# Designing a minibinder against MraZ

The target is the transcriptional regulator MraZ from Actinomycetota.

Target sequence: MFYGEYEHTVDDKNRLTLPVRFRTLLAGGVVLARGIEKNIDVYPRESWDANVARIAELDSLTREAREMKRFVFAGATVAELDKQGRVLVPPHLATHAGLAKDVVLAGVHDRIEIWDSSEWTTHLNAIEGSAGDVAERLADRRS

Starting binder sequence: SKKMMEEILELMDELLKMFKNIGSPNYEKLKKIQEEFEEEAEKSGKIDKKLVEKFLKKAMYALLYALMSGIDISDEEIEKILELLDKIFDLLDQ

Predicted complex (target, then binder):
């Protein structure tokens, strides 16, 4: 149960201090993975399997299913927070997200997203510009 | 061919309907690529494989988004989307 935006920096050793309120939820370890957007997803280790179960269970008969599995699982890194509540950001995930020094941590209920600060601003502006359209599509969803 | 082009457009339309129904934020981008494909196909009489590949890539990312971001999507919808994507790939390989 993660929520809120938190501005932070990545240190010279590619470590990122997580907000204190998130640390209890992450005490069992984390999985860092490629986000679909230009971001890094951070899941609690104990919830990772449930969050990716539908992808893990896909039959690998289609090219698309195999590519989805490569995207999600080949990039995933299991880690733990250190005593100062920091996580090491793997270089390949930092590259995927285009991370510079300034980042935003966004709690999105079941995970944390790590964004480059300028990428986050661009993404937020696009969402706010089309918020009515997104809300309308969600309301048309089948139940 | 013209028949193949029509089949690809029909499959794209089915995919677009599914992404609209689940409330995908990628629907408008997918729709725009399909419109570009239809326009180029009408103008040139040829299948622009790069536009079809662009559509497939965006549709795959839209499905990943739904699975990873908490959009409510059923197992049946996932399987149908993957089947439609594979059919488009198969047509390109002809």
């Amino acid at each position: 149960m993660f929520y809120g935006e938190y501005e932070h920096t990545v240190d010279d050793k590619n470590r990122l201090t997580l907000p204190v309120r998130f640390r209890t939820l992450l005490a069992g370890g984390v999985v860092l993975a490629r986000g679909i957007e230009k971001n890094i997803d951070v899941y609690p280790r104990e919830s990772w399997d449930a969050n990716v179960a539908r992808i893990a269970e896909l039959d690998s008969l289609t090219r698309e299913a195999r590519e989805m599995k490569r995207f999600v699982f080949a990039g995933a890194t299991v880690a733990e927070l250190d005593k100062q509540g920091r996580v090491l950001v793997p270089p390949h995930l930092a590259t995927h997200a285009g991370l510079a020094k300034d980042v935003v941590l966004a709690g999105v209920h079941d995970r944390i997203e790590i964004w480059d600060s300028s990428e986050w601003t661009t993404h937020l502006n696009a969402i706010e510009g089309s918020a009515g359209d997104v809300a309308e599509r969600l309301a048309d969803r089948r139940s | 061919s013209k028949k193949m082009m029509e089949e690809i457009l029909e499959l794209m339309d089915e995919l677009l309907k599914m992404f609209k129904n689940i409330g995908s934020p990628n629907y408008e981008k997918l729709k725009k690529i399909q419109e570009e494909f239809e326009e180029e196909a009408e103008k040139s009489g040829k299948i622009d494989k790069k536009l079809v590949e662009k559509f497939l890539k965006k549709a795959m990312y839209a499905l990943l988004y739904a699975l990873m971001s908490g959009i409510d999507i059923s197992d049946e919808e996932i399987e149908k989307i993957l089947e439609l994507l594979d059919k488009i790939f198969d047509l390109l390989d002809q």

All structures and outcomes described here are computed predictions, and none is a laboratory measurement.

## Helix 3 and the binder's loops

Trial 1. With the starting binder as the template, what does L67→W/D72→Q/I78→W do?

Prediction: Binding is computed to be much weaker. In the template, binder L67 rests against target R54 and I55, I78 grazes target R54 and L58, and D72 has no lasting contact. The variant cannot be placed reliably on the target. Two tryptophans may crowd this patch, but no single replacement can be blamed.

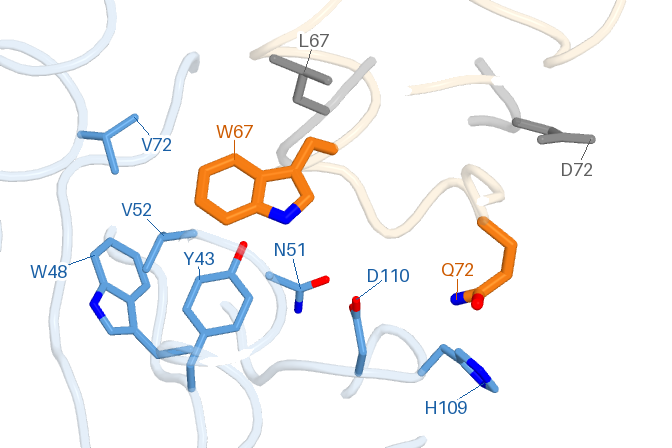
L67→W/D72→Q with target Y43, N51 and V52, showing old side chains in gray, new ones in orange and target residues in blue. The close-ups each come from a single predicted structure, whose polar contacts are dashed; the text counts only contacts that most of the models share.

Trial 2. How does G23→D/D72→G/K80→E compare with the template?

Prediction: The calculation finds little difference, and the template stays. None of these binder positions engages the target consistently, before or after, which probably explains their tolerance of altered charge.

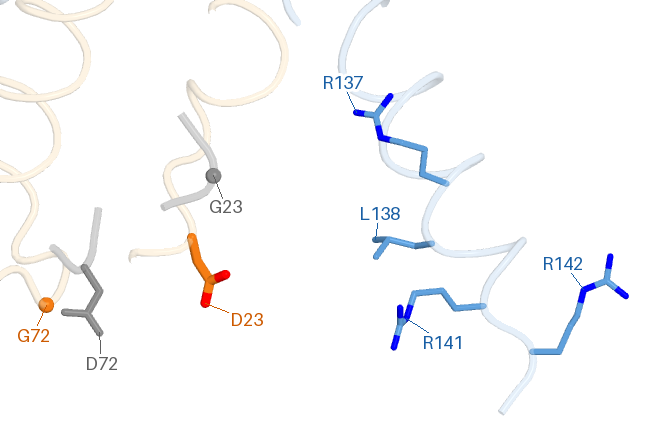
G23→D/D72→G with target R137, L138, R141 and R142.

## Helices 3 and 4 against the target's helical face

Trial 3. What follows from F89→R in binder helix 4?

Prediction: It is predicted to stabilize the complex, and the variant becomes the template. The phenylalanine lies against target R63 and E64. Arginine keeps the R63 contact and forms a salt bridge with E64 as the binder shifts position. A positive charge plausibly suits this carboxylate better than an aromatic ring does.

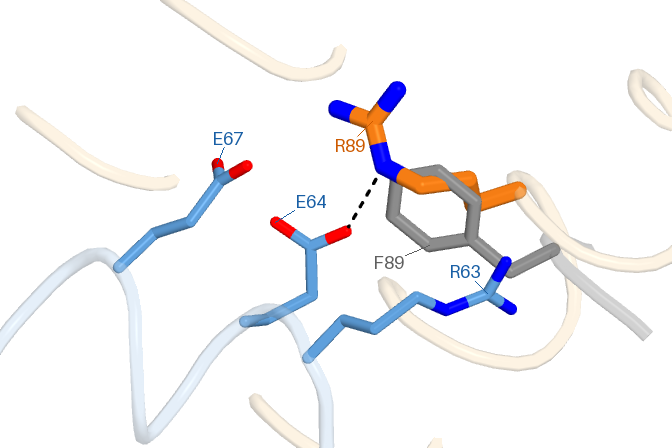
F89→R with target R63, E64 and E67.

Trial 4. How does the complex respond to L63→A/I78→K/L82→Y?

Prediction: The calculation strongly disfavors the set, which is dropped. Binder L63 normally meets target M68, L82 meets target L58, E64 and A65, and I78 lies at the edge of target R54 and L58. No dependable bound arrangement emerges afterward. A cavity left by alanine, repulsion between lysine and R54, or crowding by tyrosine could each contribute.

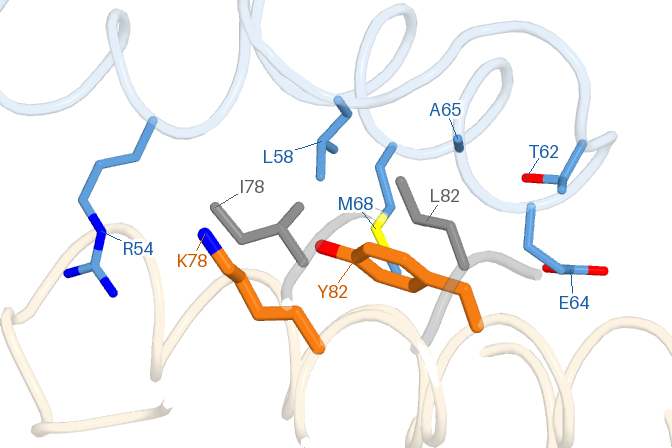
L82→Y/I78→K with target R54, L58, E64 and A65.

Trial 5. What is the effect of L67→E in binder helix 3?

Prediction: Predicted binding is far weaker, so leucine stays. It covers target R54 and I55, whereas the glutamate variant has no well-defined placement. The nearby arginine might seem to invite an acid, but this site appears to need nonpolar packing, and burying a charge is costly.

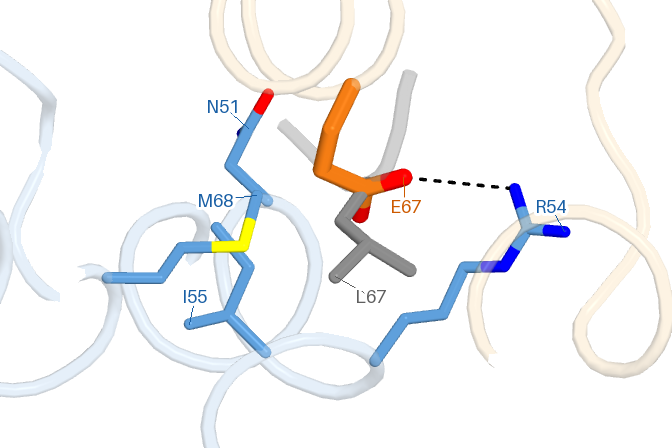
L67→E with target N51, R54, I55 and M68.

Trial 6. What happens with L64→N/L85→K/D86→I?

Prediction: The combination is predicted to destabilize the complex greatly and is not kept. Binder L64 sits among target I36, I55, M68, F71 and V72. Binder L85 touches target E64, while D86 meets target T62 and pairs with R63. The variant's position is too uncertain to assign contacts. Polar asparagine in that hydrophobic cluster is a likely cause, though it is not tested alone.

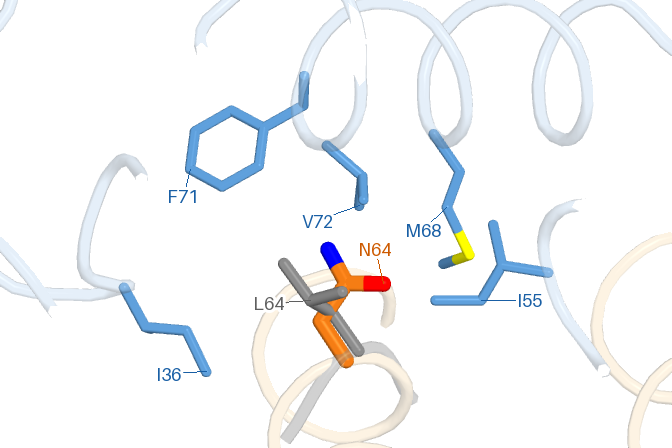
L64→N, overlaid on the template's pose, with target I36, I55, M68, F71 and V72.

Trial 7. How does L85→M/D86→S in helix 4 fare?

Prediction: The pair is computed to be favorable, and both enter the template. Methionine lies against target E64, as leucine does. Serine gives up the aspartate's contact with target T62 and salt bridge to R63, but also removes a negative charge beside E64. Relief of that repulsion may help, as may methionine's flexibility; the trial does not separate them.

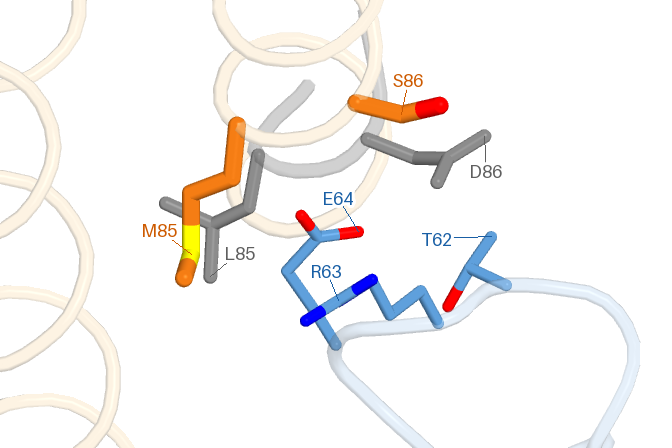
L85→M/D86→S with target T62, R63 and E64.

Trial 8. What does L67→Y do in helix 3?

Prediction: The calculation disfavors it, and the template keeps leucine. Tyrosine retains the packing with target R54 and I55 and adds a hydrogen bond to the R54 backbone. However, while some neighboring contacts form, binder Y61 loses target F71 and binder L64 loses target I55. The larger ring may disturb the surrounding fit by more than a hydrogen bond repays.

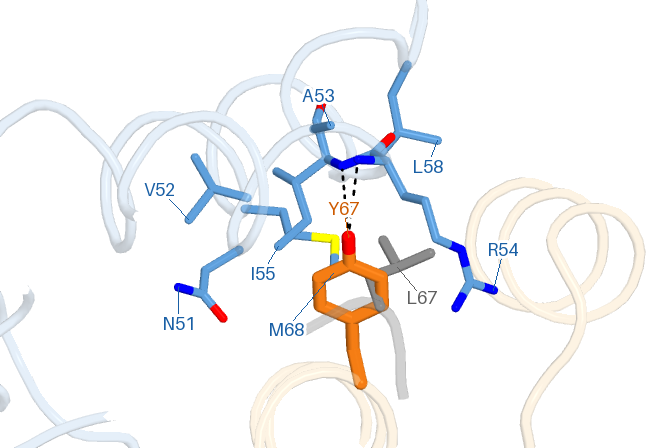
L67→Y with target R54, I55, L58 and M68.

Trial 9. Does M85→R in helix 4 alter the outcome?

Prediction: Predicted binding is about the same, so methionine remains. Arginine preserves the contact with target E64 and adds salt bridges to target E64 and E67. The cost of stripping water from these charges may cancel their attraction.

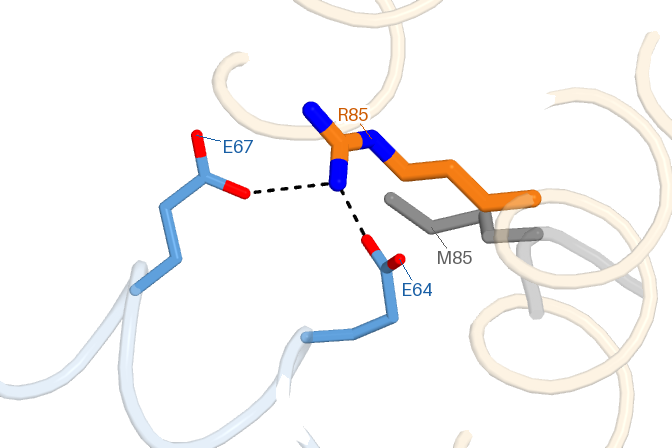
M85→R with target E64 and E67.

## The hydrophobic patch and its rim

Trial 10. Where does Y61→Q in binder helix 3 leave the design?

Prediction: The replacement is computed to be roughly neutral and is not adopted. Tyrosine touches target I36 and F71, while glutamine reaches only I36. The ring's contact with F71 therefore seems dispensable.

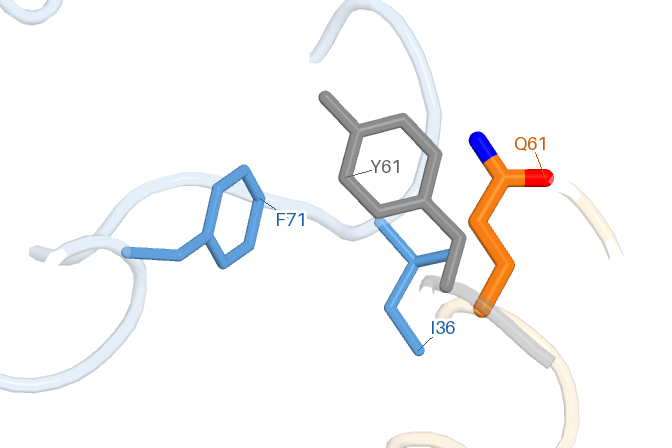
Y61→Q with target I36 and F71.

Trial 11. What comes of L63→H/D75→S/I78→R?

Prediction: Predicted binding is weaker, leaving the template unchanged. Histidine still meets target M68, but serine loses the salt bridge from binder D75 to target R54. Unlike the lightly engaged isoleucine, binder R78 pairs with target E57 and presses against the like-charged R54. That repulsion, the lost bridge or histidine's polarity may outweigh the gains, which include hydrogen bonds from the binder's backbone to R54.

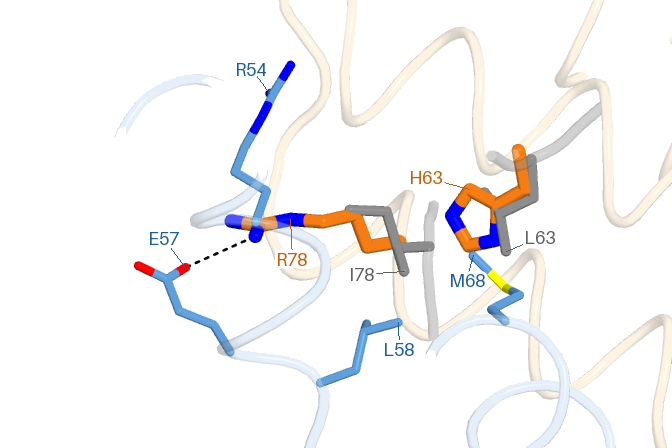
L63→H/I78→R with target R54, E57, L58 and M68.

Trial 12. How does L82→R in helix 4 affect the complex?

Prediction: It is computed to be highly unfavorable, and leucine is retained. Leucine sits against target E64. Arginine forms no salt bridge there and only skims target L58, D59 and T62. The site appears to need a compact nonpolar side chain despite the acids nearby.

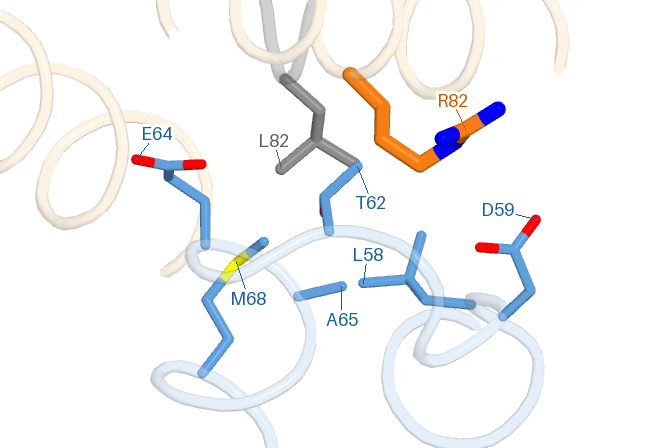
L82→R with target L58, D59, T62 and E64.

Trial 13. What about Y61→R in helix 3?

Prediction: The calculation shows no clear preference, so tyrosine stays. Arginine holds the contact with target I36 and loses F71 as the binder repositions. Together with the glutamine result, this suggests that binder position 61 accepts varied long side chains.

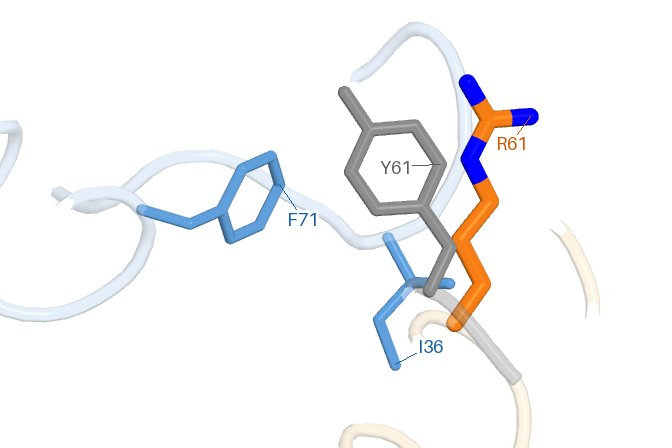
Y61→R with target I36 and F71.

## Binder position 60 and the periphery

Trial 14. What results from M60→V in helix 3?

Prediction: Predicted binding is stronger, and valine joins the template. Methionine contacts target E67 and M68, whereas valine contacts target E64. Binder Y61 gains a hydrogen bond to the backbone of target I36, and binder M68 trades target I55 for I36 and F71. The benefit may come from this wider repacking, though other contacts are lost and no single cause stands out.

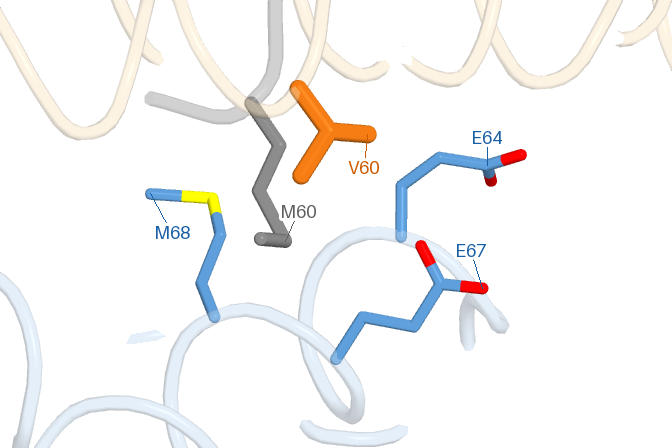
M60→V with target E64, E67 and M68.

Trial 15. How does V60→F/D75→K/I78→A compare?

Prediction: The calculation favors the set, and all three are carried forward. The binder shifts, with F60 lying against target E67, M68 and F71 in place of valine's E64 contact. Binder K75 lacks the aspartate's salt bridge to target R54 and, like A78, only brushes the target. Binder L64 regains target I55, and the backbone of binder A66 hydrogen-bonds to R54. Fuller hydrophobic coverage is a plausible reason, but phenylalanine cannot be credited alone.

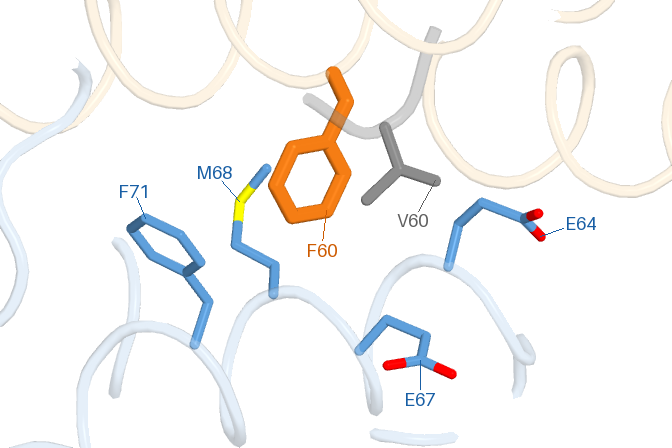
V60→F with target E64, E67, M68 and F71.

Trial 16. What does K54→E in binder helix 3 do?

Prediction: Computed binding is essentially unchanged, and the template keeps lysine. Neither side chain makes a persistent target contact, which probably explains why reversing the charge matters so little.

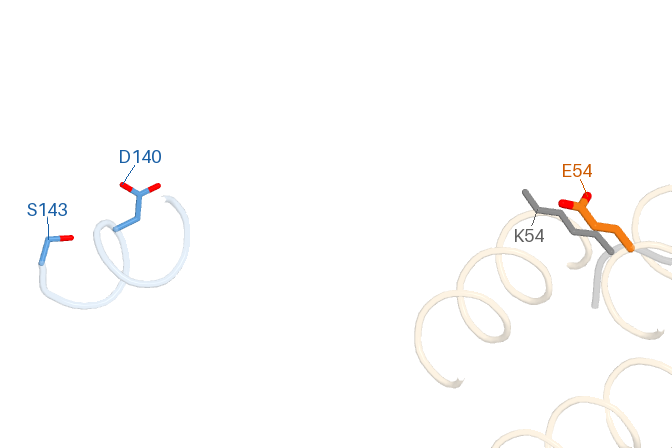
Binder K54→E with target D140 and S143.

Trial 17. What is the effect of F60→Y/A78→M?

Prediction: The pair is predicted to destabilize the complex severely and is set aside. In the template, binder F60 covers target E67, M68 and F71, and A78 just reaches target L58. The variant yields no trustworthy bound structure. Burial of tyrosine's hydroxyl or a poor fit of methionine could be responsible, but the contacts cannot settle which.

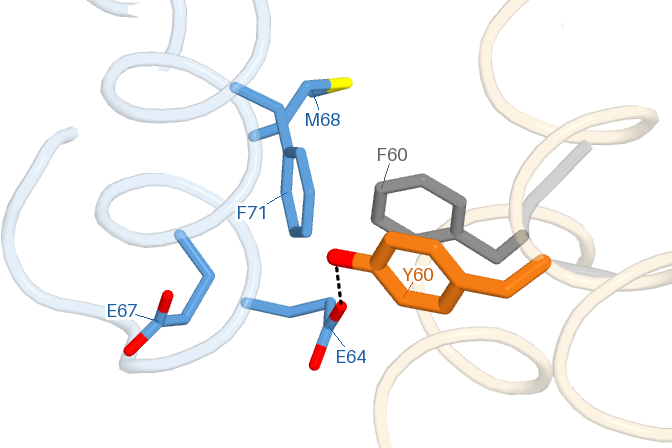
F60→Y with target E64, E67, M68 and F71.

## The whole interface

The best design is the template from trial 15, which differs from the start by M60→F/D75→K/I78→A/L85→M/D86→S/F89→R. Its predicted binding is far stronger than the starting binder's, and its interface is modelled with confidence.

Final binder sequence: SKKMMEEILELMDELLKMFKNIGSPNYEKLKKIQEEFEEEAEKSGKIDKKLVEKFLKKAFYALLYALMSGIDISKEEAEKILELMSKIRDLLDQ

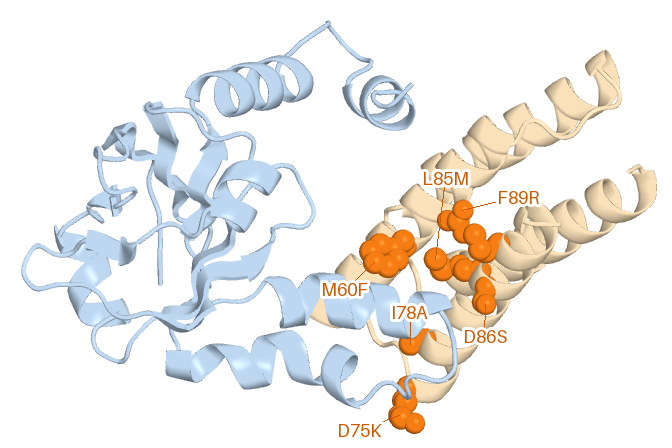
The final complex, with the target pale blue, the binder pale orange and side chains that differ from the start as orange spheres.

The predictions favor a nonpolar face on binder helix 3, where F60, L63, L64 and L67 cover target I36, I55, M68 and F71. Leucine is preferred at 67 over both glutamate and tyrosine. At 60, valine is favored over methionine, while phenylalanine is supported only in combination. The binder's backbone at the end of this helix and in the following loop hydrogen-bonds to target R54.

On helix 4, the calculations favor leucine at 82 against target L58, E64 and A65, arginine at 89 paired with target E64, and methionine at 85 together with serine at 86. Binder position 61 and the noncontacting positions 23, 54, 72 and 80 appear permissive.

The predictions argue against glutamate or bulky rings at 67 and arginine at 82, even where an opposite charge or hydrogen-bond partner lies close by. With less certainty, since they are tested only in combinations, they also discourage small or polar side chains at 63, asparagine at 64 and tyrosine at 60. Overall, they favor added polar contacts only where the hydrophobic fit is preserved.